# Tuning a minibinder for a Flavobacteriales DUF7793 protein

The target is a DUF7793 domain-containing protein from a Flavobacteriales bacterium.

Target sequence: MQNDKVELPKIELDDVVITFLEDELCHFHFTNTDEEIQKDCIVELHDAIKDHKKVEKCYMIISTEPGSRMTQEARDYASSKAFDEIAKADAIIRADYSHEMAANFFIRFNRPQRPVRLFPDMDHALAWINGLRDGQDMDSKI

Starting binder: MTIEEVMKEIMEEYEPKFPKEEFIKILEKLAARFKRAEELAGFNESDEDLKILENVTLEYIEKLRQ

In silico complex, binder last:
């Protein structure tokens, strides 16, 4: 009973679950669809990753339950330079093509400081991240 | 480029990938996503910009239905 050690390096916050899949690979999944996710949740997410990462910056895989929403303040913080300090690149698991189109607007219009791409599933996201980890220059990406 | 121009470019790029009726359904979800700010984690468009994005998407749907 007491010896139920789990080999899942997870951090469960109120609105998001963080899993370190590898030392430099962090997945976080937004779980709350009942209420708008507040800025405080995103601050906690940032600080939890920063406190638990074992490398300077992680590759991020990001997913969300359908219908998840954030306040404007939360989205502002999520897109702020605070995450540039802890993230090398973001692979977003798309919910559907409308999600992909919205994200492509953001990428094209705002030109984030780090690579951001969307993928239909975890396997495609991991393949992309592995290509980045092999030391390929981001400038060679089409 | 304006918000409208960028969003129109994206819709034009996606349009040929789907049958018209399927693409209209995708755009209806997109408009709803902008209206409700659904699943926009990490995207800092203001509420004003989201209204612009919703409106240009709805205008595109109207064009397709003609």
């Amino acid at each position: 009973m007491q010896n139920d050690k789990v080999e899942l390096p997870k951090i469960e916050l109120d609105d998001v679950v963080i899993t370190f899949l590898e030392d430099e690979l962090c997945h976080f999944h937004f779980t709350n669809t009942d209420e708008e996710i507040q800025k405080d949740c995103i601050v906690e997410l940032h600080d939890a990753i920063k406190d638990h990462k074992k490398v300077e910056k992680c590759y991020m895989i990001i997913s969300t339950e359908p219908g998840s929403r954030m306040t404007q303040e939360a989205r502002d913080y999520a897109s702020s330079k605070a995450f540039d300090e802890i993230a090398k690149a973001d692979a977003i698991i798309r919910a559907d093509y409308s999600h992909e189109m919205a994200a492509n607007f953001f990428i094209r219009f705002n030109r984030p400081q780090r690579p951001v791409r969307l993928f239909p599933d975890m396997d495609h996201a991991l393949a992309w991240i592995n290509g980045l980890r092999d030391g390929q220059d981001m400038d060679s990406k089409i | 480029m304006t918000i409208e121009e960028v969003m129109k470019e994206i819709m034009e790029e996606y349009e040929p990938k789907f049958p018209k009726e399927e693409f209209i359904k995708i755009l209806e979800k997109l408009a709803a996503r902008f209206k409700r700010a659904e699943e926009l984690a990490g995207f800092n468009e203001s509420d004003e910009d989201l209204k612009i994005l919703e409106n240009v998407t709805l205008e595109y749907i109207e064009k397709l239905r003609q």

All structures and effects described here are a model's predictions, plausible but untested by experiment.

## The loop and its flanking helices

The first variant combined M7F, A37G and E39N. Binder Met7, in helix 1, lay against target Phe105. In the binder's loop, Ala37 grazed target Ser68 to Met70, and Glu39 hydrogen-bonded to target Gly67, Ser68 and His99. The edits left predicted potency about equal, so the starting design remained the reference, the best so far. Phe7 and Gly37 made only faint contact, while Asn39 settled against target Phe30 and Ser68 to Met70. Gains and losses may have cancelled.

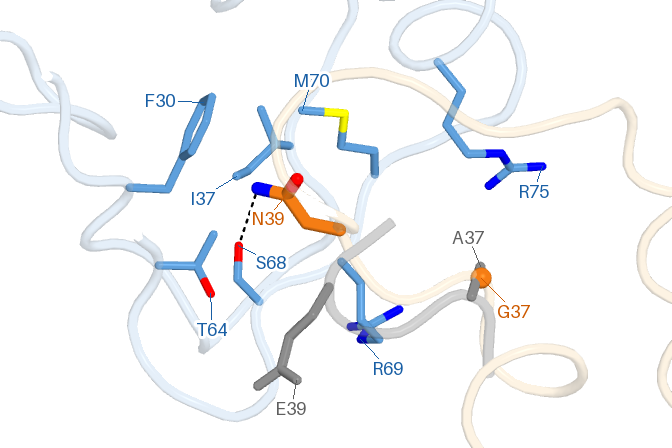
E39N and A37G near target Ser68, Arg69, Met70 and Arg75, with old side chains gray, new ones orange and target residues blue. Throughout, dashed lines are the polar contacts of just the one model drawn; a bond that most other predictions lack is treated as absent in the text.

Next came E9D, K29H and L53S. Binder Glu9 formed a salt bridge with target Arg108, Lys29 in helix 2 brushed target Asp96 and Ser98, and Leu53 in helix 3 leaned on target Phe105. Under these edits, predicted affinity fell sharply. The binder repositioned, Asp9 lost the bridge, and His29 and Ser53 hardly reached the target. Shorter side chains at 9 and 53 plausibly left gaps.

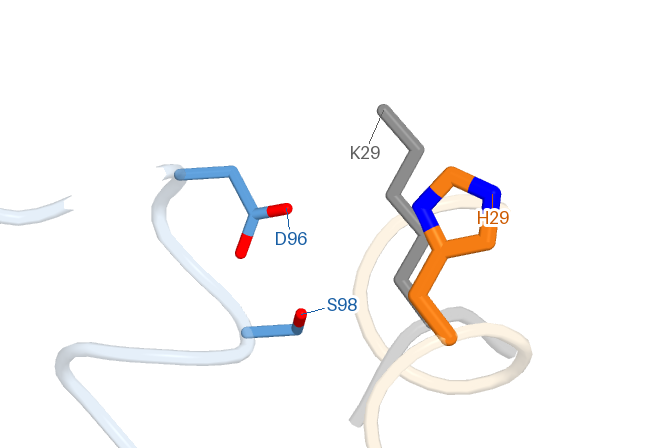
K29H beside target Asp96 and Ser98.

F23W, L30G and S46Q followed. Binder Phe23 touched target Met101, Leu30 covered target Ser98, Met101 and Ala102, and Ser46 skimmed target Gln72. With these edits, the binder was expected to bind less avidly. Trp23 kept its partner and Gln46 hydrogen-bonded to target Asp76, but Gly30 gave up most of leucine's contact and the binder moved. Glycine also destabilizes helices, making it a likely contributor.

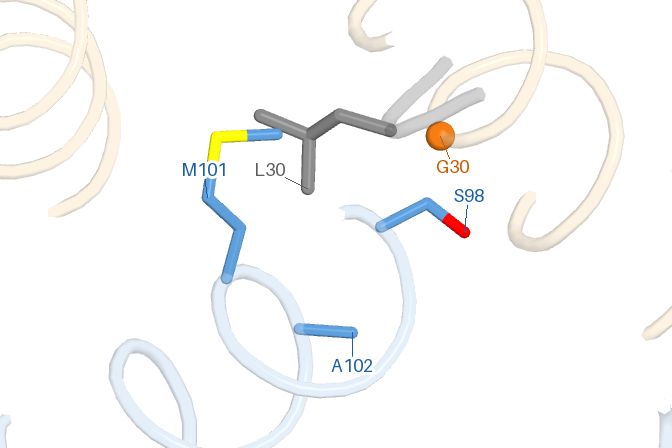
L30G facing target Ser98, Met101 and Ala102.

F23L and L53A trimmed the binder residues resting on target Met101 and Phe105, respectively. The pair made the binder less potent in the model. Ala53 still reached Phe105, but Leu23 lost its hold and the binder sat differently. Thinner cover over this hydrophobic patch may have been the cost.

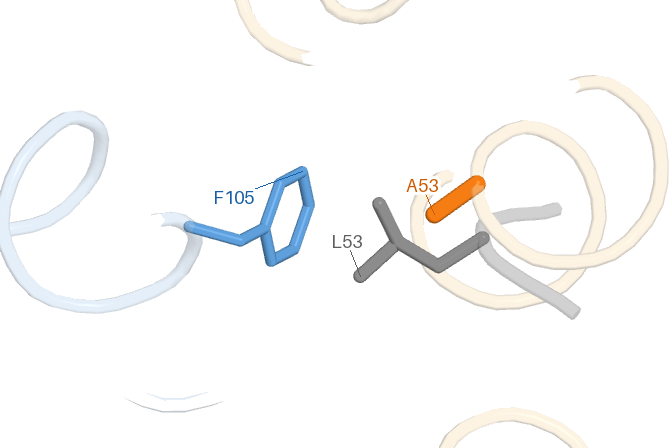
L53A next to target Phe105.

## The far end of the loop

N44S and E45Q changed adjacent loop residues. Binder Asn44 hydrogen-bonded to target Ser79, while Glu45 touched target Phe105 and bonded to Arg75 and Asn110. Under this pair, computed affinity went up, and the variant became the reference. Ser44 bonded to target Asp76 and Asn110. Gln45 kept glutamate's hydrogen bonds and moved against target Phe106, which binder Leu40 and Leu50 also reached. A neutral amide may suit those aromatic surroundings better than a charge, though neither edit was tried alone.

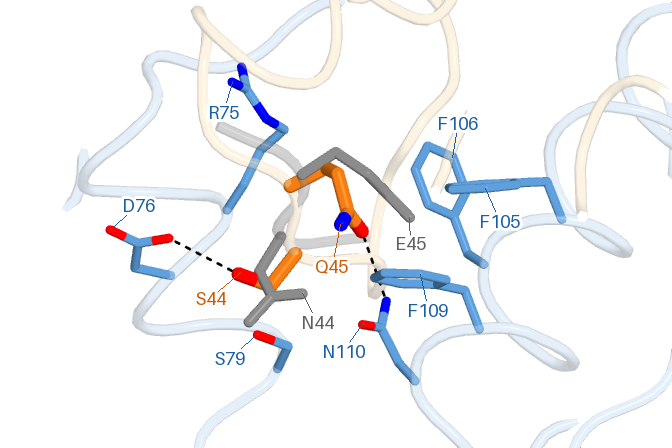
N44S and E45Q among target Arg75, Asp76, Ser79, Phe106 and Asn110.

## Helices 1 and 2 and the start of the loop

The next variant carried M7Q, F18Y and R33M. Binder Met7 met target Phe105, and Phe18, just past helix 1, met target Tyr97. Arg33 in helix 2 formed a salt bridge with target Asp96 and a hydrogen bond with Ser98. With these edits, the modelled binder bound far less avidly. It changed position, and all three residues lost their former partners. Methionine cannot replace arginine's charge, which probably compounded the hydrophobic losses.

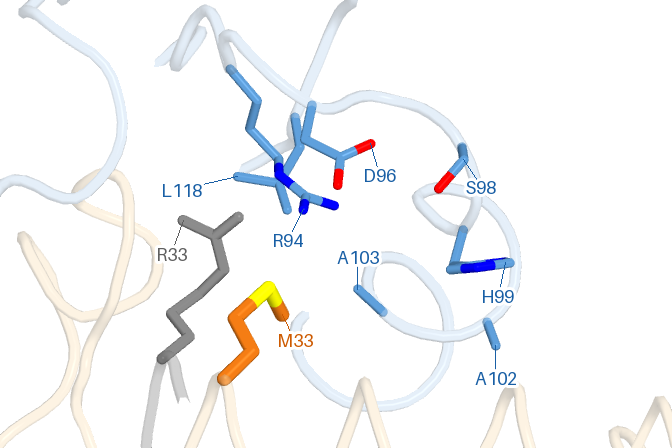
R33M near target Asp96, Ser98 and His99.

R33Q replaced that same bridge to target Asp96, while A37F enlarged a loop residue that only skirted the target. Together they lowered predicted potency. Gln33 merely rested on target Ser98, and Phe37 reached target Phe106. Binder Lys29 took over the bridge, apparently without making up for arginine's loss or the added bulk in the loop.

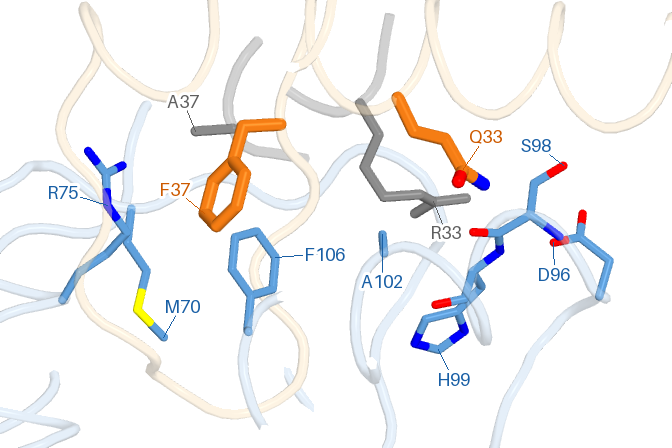
R33Q and A37F with target Asp96, Ser98 and Phe106.

V6I and A37P came next. Binder Val6 nestled against target Phe105, Arg108 and Phe109, while Ala37 remained a marginal contact. Under these edits, predicted affinity rose, and both joined the reference. Ile6 kept the same partners with a larger side chain. The Pro37 backbone hydrogen-bonded to target Arg75, and binder Glu38 paired backbones with target Met70. Proline may have stiffened the loop in a useful shape, although isoleucine could share the credit.

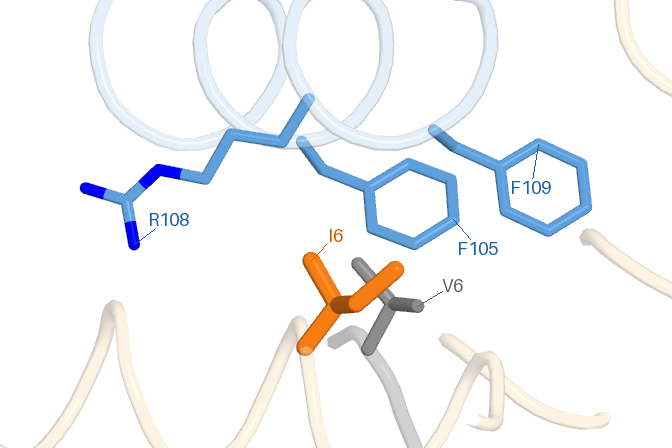
V6I against target Phe105, Arg108 and Phe109.

## The middle of helix 1

I10E was paired with R33N. Binder Ile10 sat among target Met101, Asn104, Phe105 and Arg108, and Arg33 still bridged to target Asp96. With this pair, the binder was predicted to bind much less avidly. Glu10 gained a salt bridge to Arg108, but binder Glu13 lost its own, and position 10 no longer covered Met101 or Phe105. Asn33 scarcely reached target Ser98. The new bridge seemed poor compensation for the lost hydrophobic contact and arginine.

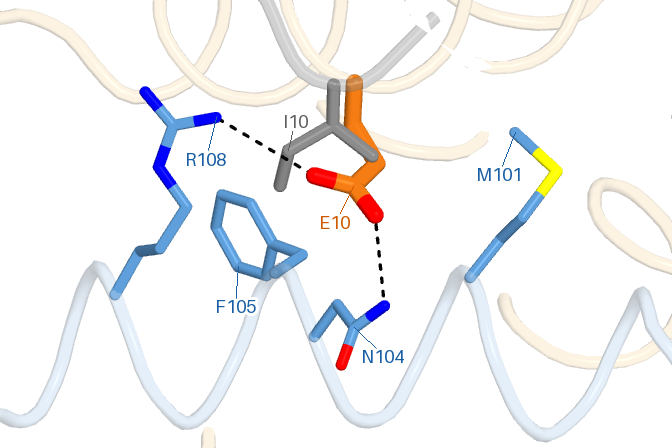
I10E amid target Met101, Asn104, Phe105 and Arg108.

I10A and E13Y altered that well-enclosed isoleucine and binder Glu13, a salt-bridge partner of target Arg108. They rendered the binder far less potent in the model. Ala10 only grazed target Met101, and Tyr13 found no lasting partner. Alanine probably left a hollow, while tyrosine offered Arg108 no countercharge.

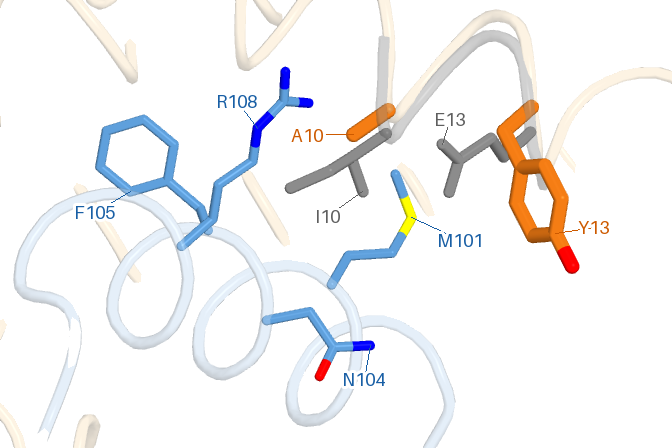
I10A and E13Y opposite target Met101, Asn104, Phe105 and Arg108.

## The central loop and nearby helices

Then came E39Y, A41P and D47E. Binder Glu39 lay against target Arg69 and Ala41 against target Met70, while Asp47 in helix 3 had no stable contact. Under the trio, computed affinity increased, and all three entered the reference. Tyr39 spanned target Gly67 and Arg69, Pro41 stayed on Met70, and Glu47 remained unengaged. Binder Phe43 also gained contact with target Ile92. A broad ring and a stiffer backbone may have seated the loop better.

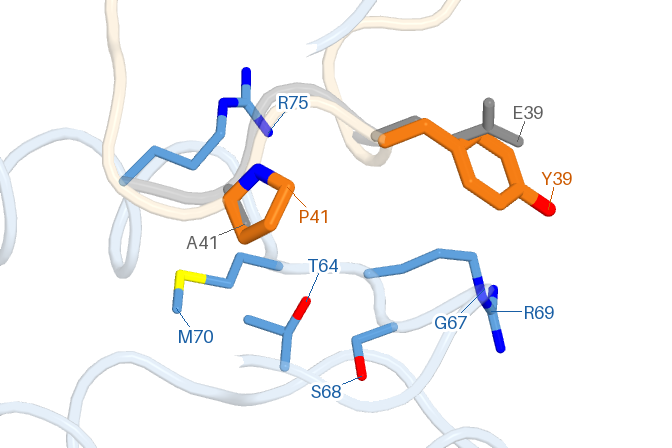
E39Y and A41P along target Gly67, Ser68, Arg69 and Met70.

M7L and L27F swapped hydrophobic residues, with binder Met7 touching target Phe105 and Leu27 touching target Met101. With these edits, expected binding was far less avid. Both replacements kept their partners, so their own contacts do not explain the drop. Binder Tyr14, Phe23 and Leu30 lost contacts, hinting that the new shapes disturbed their neighbors.

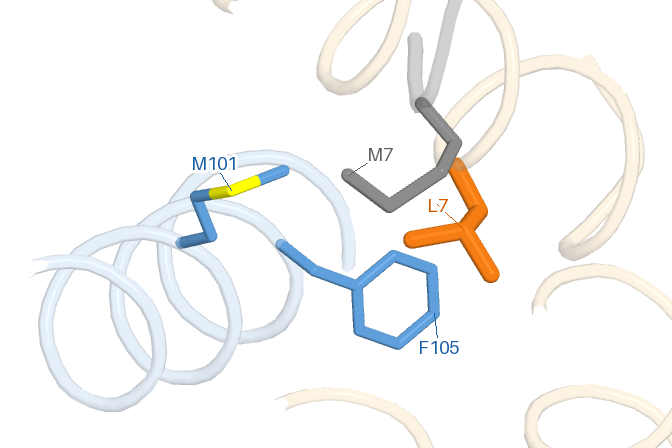
M7L near target Met101 and Phe105.

E38L and L40Q exchanged polar and hydrophobic character in the loop. Binder Glu38 lay along target Arg69 and bonded to the Met70 backbone, though close to the like charge of target Glu36. Leu40 covered target Ala102 and Phe106. The edits cut predicted potency steeply. Leu38 turned to target His99, Gln40 met target Ala103 and Phe106, and the backbone bonds of binder residues 37 and 38 disappeared. Losing those anchors and putting an amide on a nonpolar surface likely outweighed any relief from repulsion.

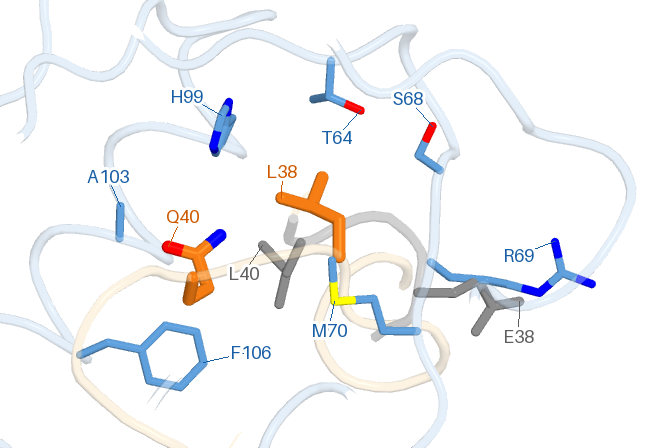
E38L and L40Q near target Arg69, Met70, His99 and Phe106, with the old binder overlaid on the new pose.

## The helical face and its edges

E9Q and R33K changed the binder's salt-bridge partners for target Arg108 and Asp96, respectively. Under this pair, predicted affinity held about steady, and the reference stayed. Gln9 hydrogen-bonded to Arg108, while Lys33 reproduced arginine's contacts. Length and hydrogen bonding may suffice at 9, whereas 33 appeared to need a positive charge.

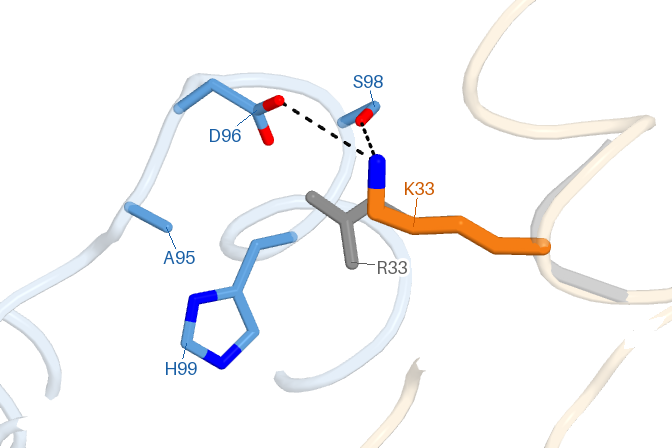
R33K beside target Asp96, Ser98 and His99.

F18Y returned alongside F34R. Binder Phe18 rested on target Tyr97, and Phe34, at the end of helix 2, on target Ala102. With these edits, the binder was modelled to bind much less avidly. Tyr18 retained its contact, but Arg34 found no consistent partner and the binder shifted. A charge probably suited the Ala102 patch poorly, though F18Y, now in a second such variant, could also have contributed.

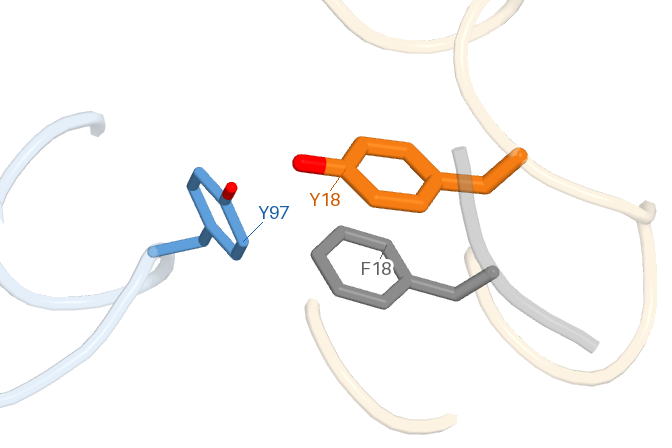
F18Y next to target Tyr97.

M7F, I10N and Y39N were tried together. Binder Met7 touched target Phe105, Ile10 sat between target Met101 and Arg108, and Tyr39 covered target Gly67 and Arg69. The edits left the binder far less potent by prediction. Phe7 kept its contact, but Asn10 only hydrogen-bonded to the Met101 backbone, and Asn39 hardly met the target. Since M7F and Asn39 had appeared in the neutral first variant, I10N was the likeliest cause, although the loop had changed since then.

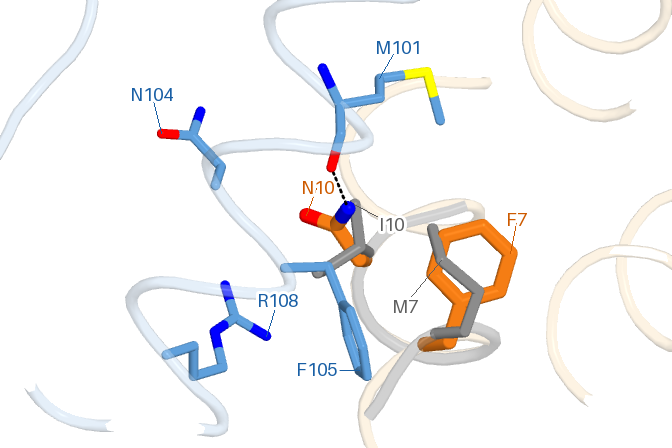
I10N and M7F facing target Met101, Asn104, Phe105 and Arg108.

## What this target wants

The best design carried V6I, A37P, E39Y, A41P, N44S, E45Q and D47E. It was predicted to bind far better than the start, with a confidently modelled interface.

Final binder: MTIEEIMKEIMEEYEPKFPKEEFIKILEKLAARFKRPEYLPGFSQSEEDLKILENVTLEYIEKLRQ

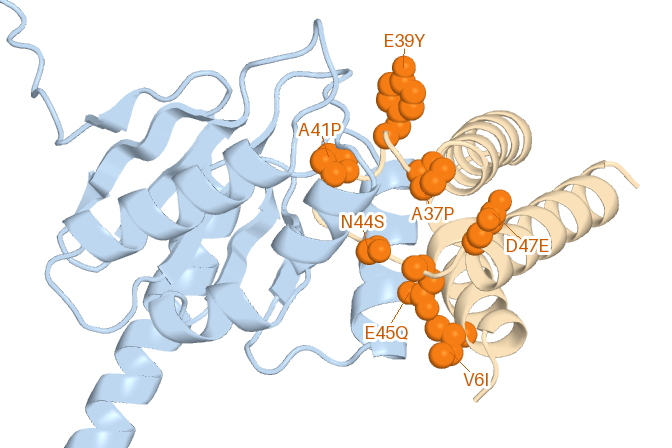
The final complex, with the target pale blue, the binder pale orange and side chains that differ from the start as orange spheres.

The predictions favor close-fitting hydrophobic cover over the target helix bearing Met101, Ala102, Phe105 and Phe109, supplied by binder Ile6, Met7, Ile10, Phe23, Leu27, Leu30, Phe34 and Leu53. At its edges, they favor arginine or lysine at binder position 33 for target Asp96, and Glu13 plus glutamate or glutamine at 9 for target Arg108.

In the binder's loop, they favor prolines at 37 and 41, tyrosine at 39, Glu38's backbone bond to target Met70, and hydrophobic Leu40 and Phe43 against target Phe106. Neutral, hydrogen-bonding Ser44 and Gln45 suit target Asp76 and Asn110.

Because edits came in groups, these preferences are inferences. The predictions argue most consistently against small or polar residues at binder position 10 and uncharged ones at 33, and they caution against shrinking or reshaping the hydrophobic side chains around target Met101 and Phe105.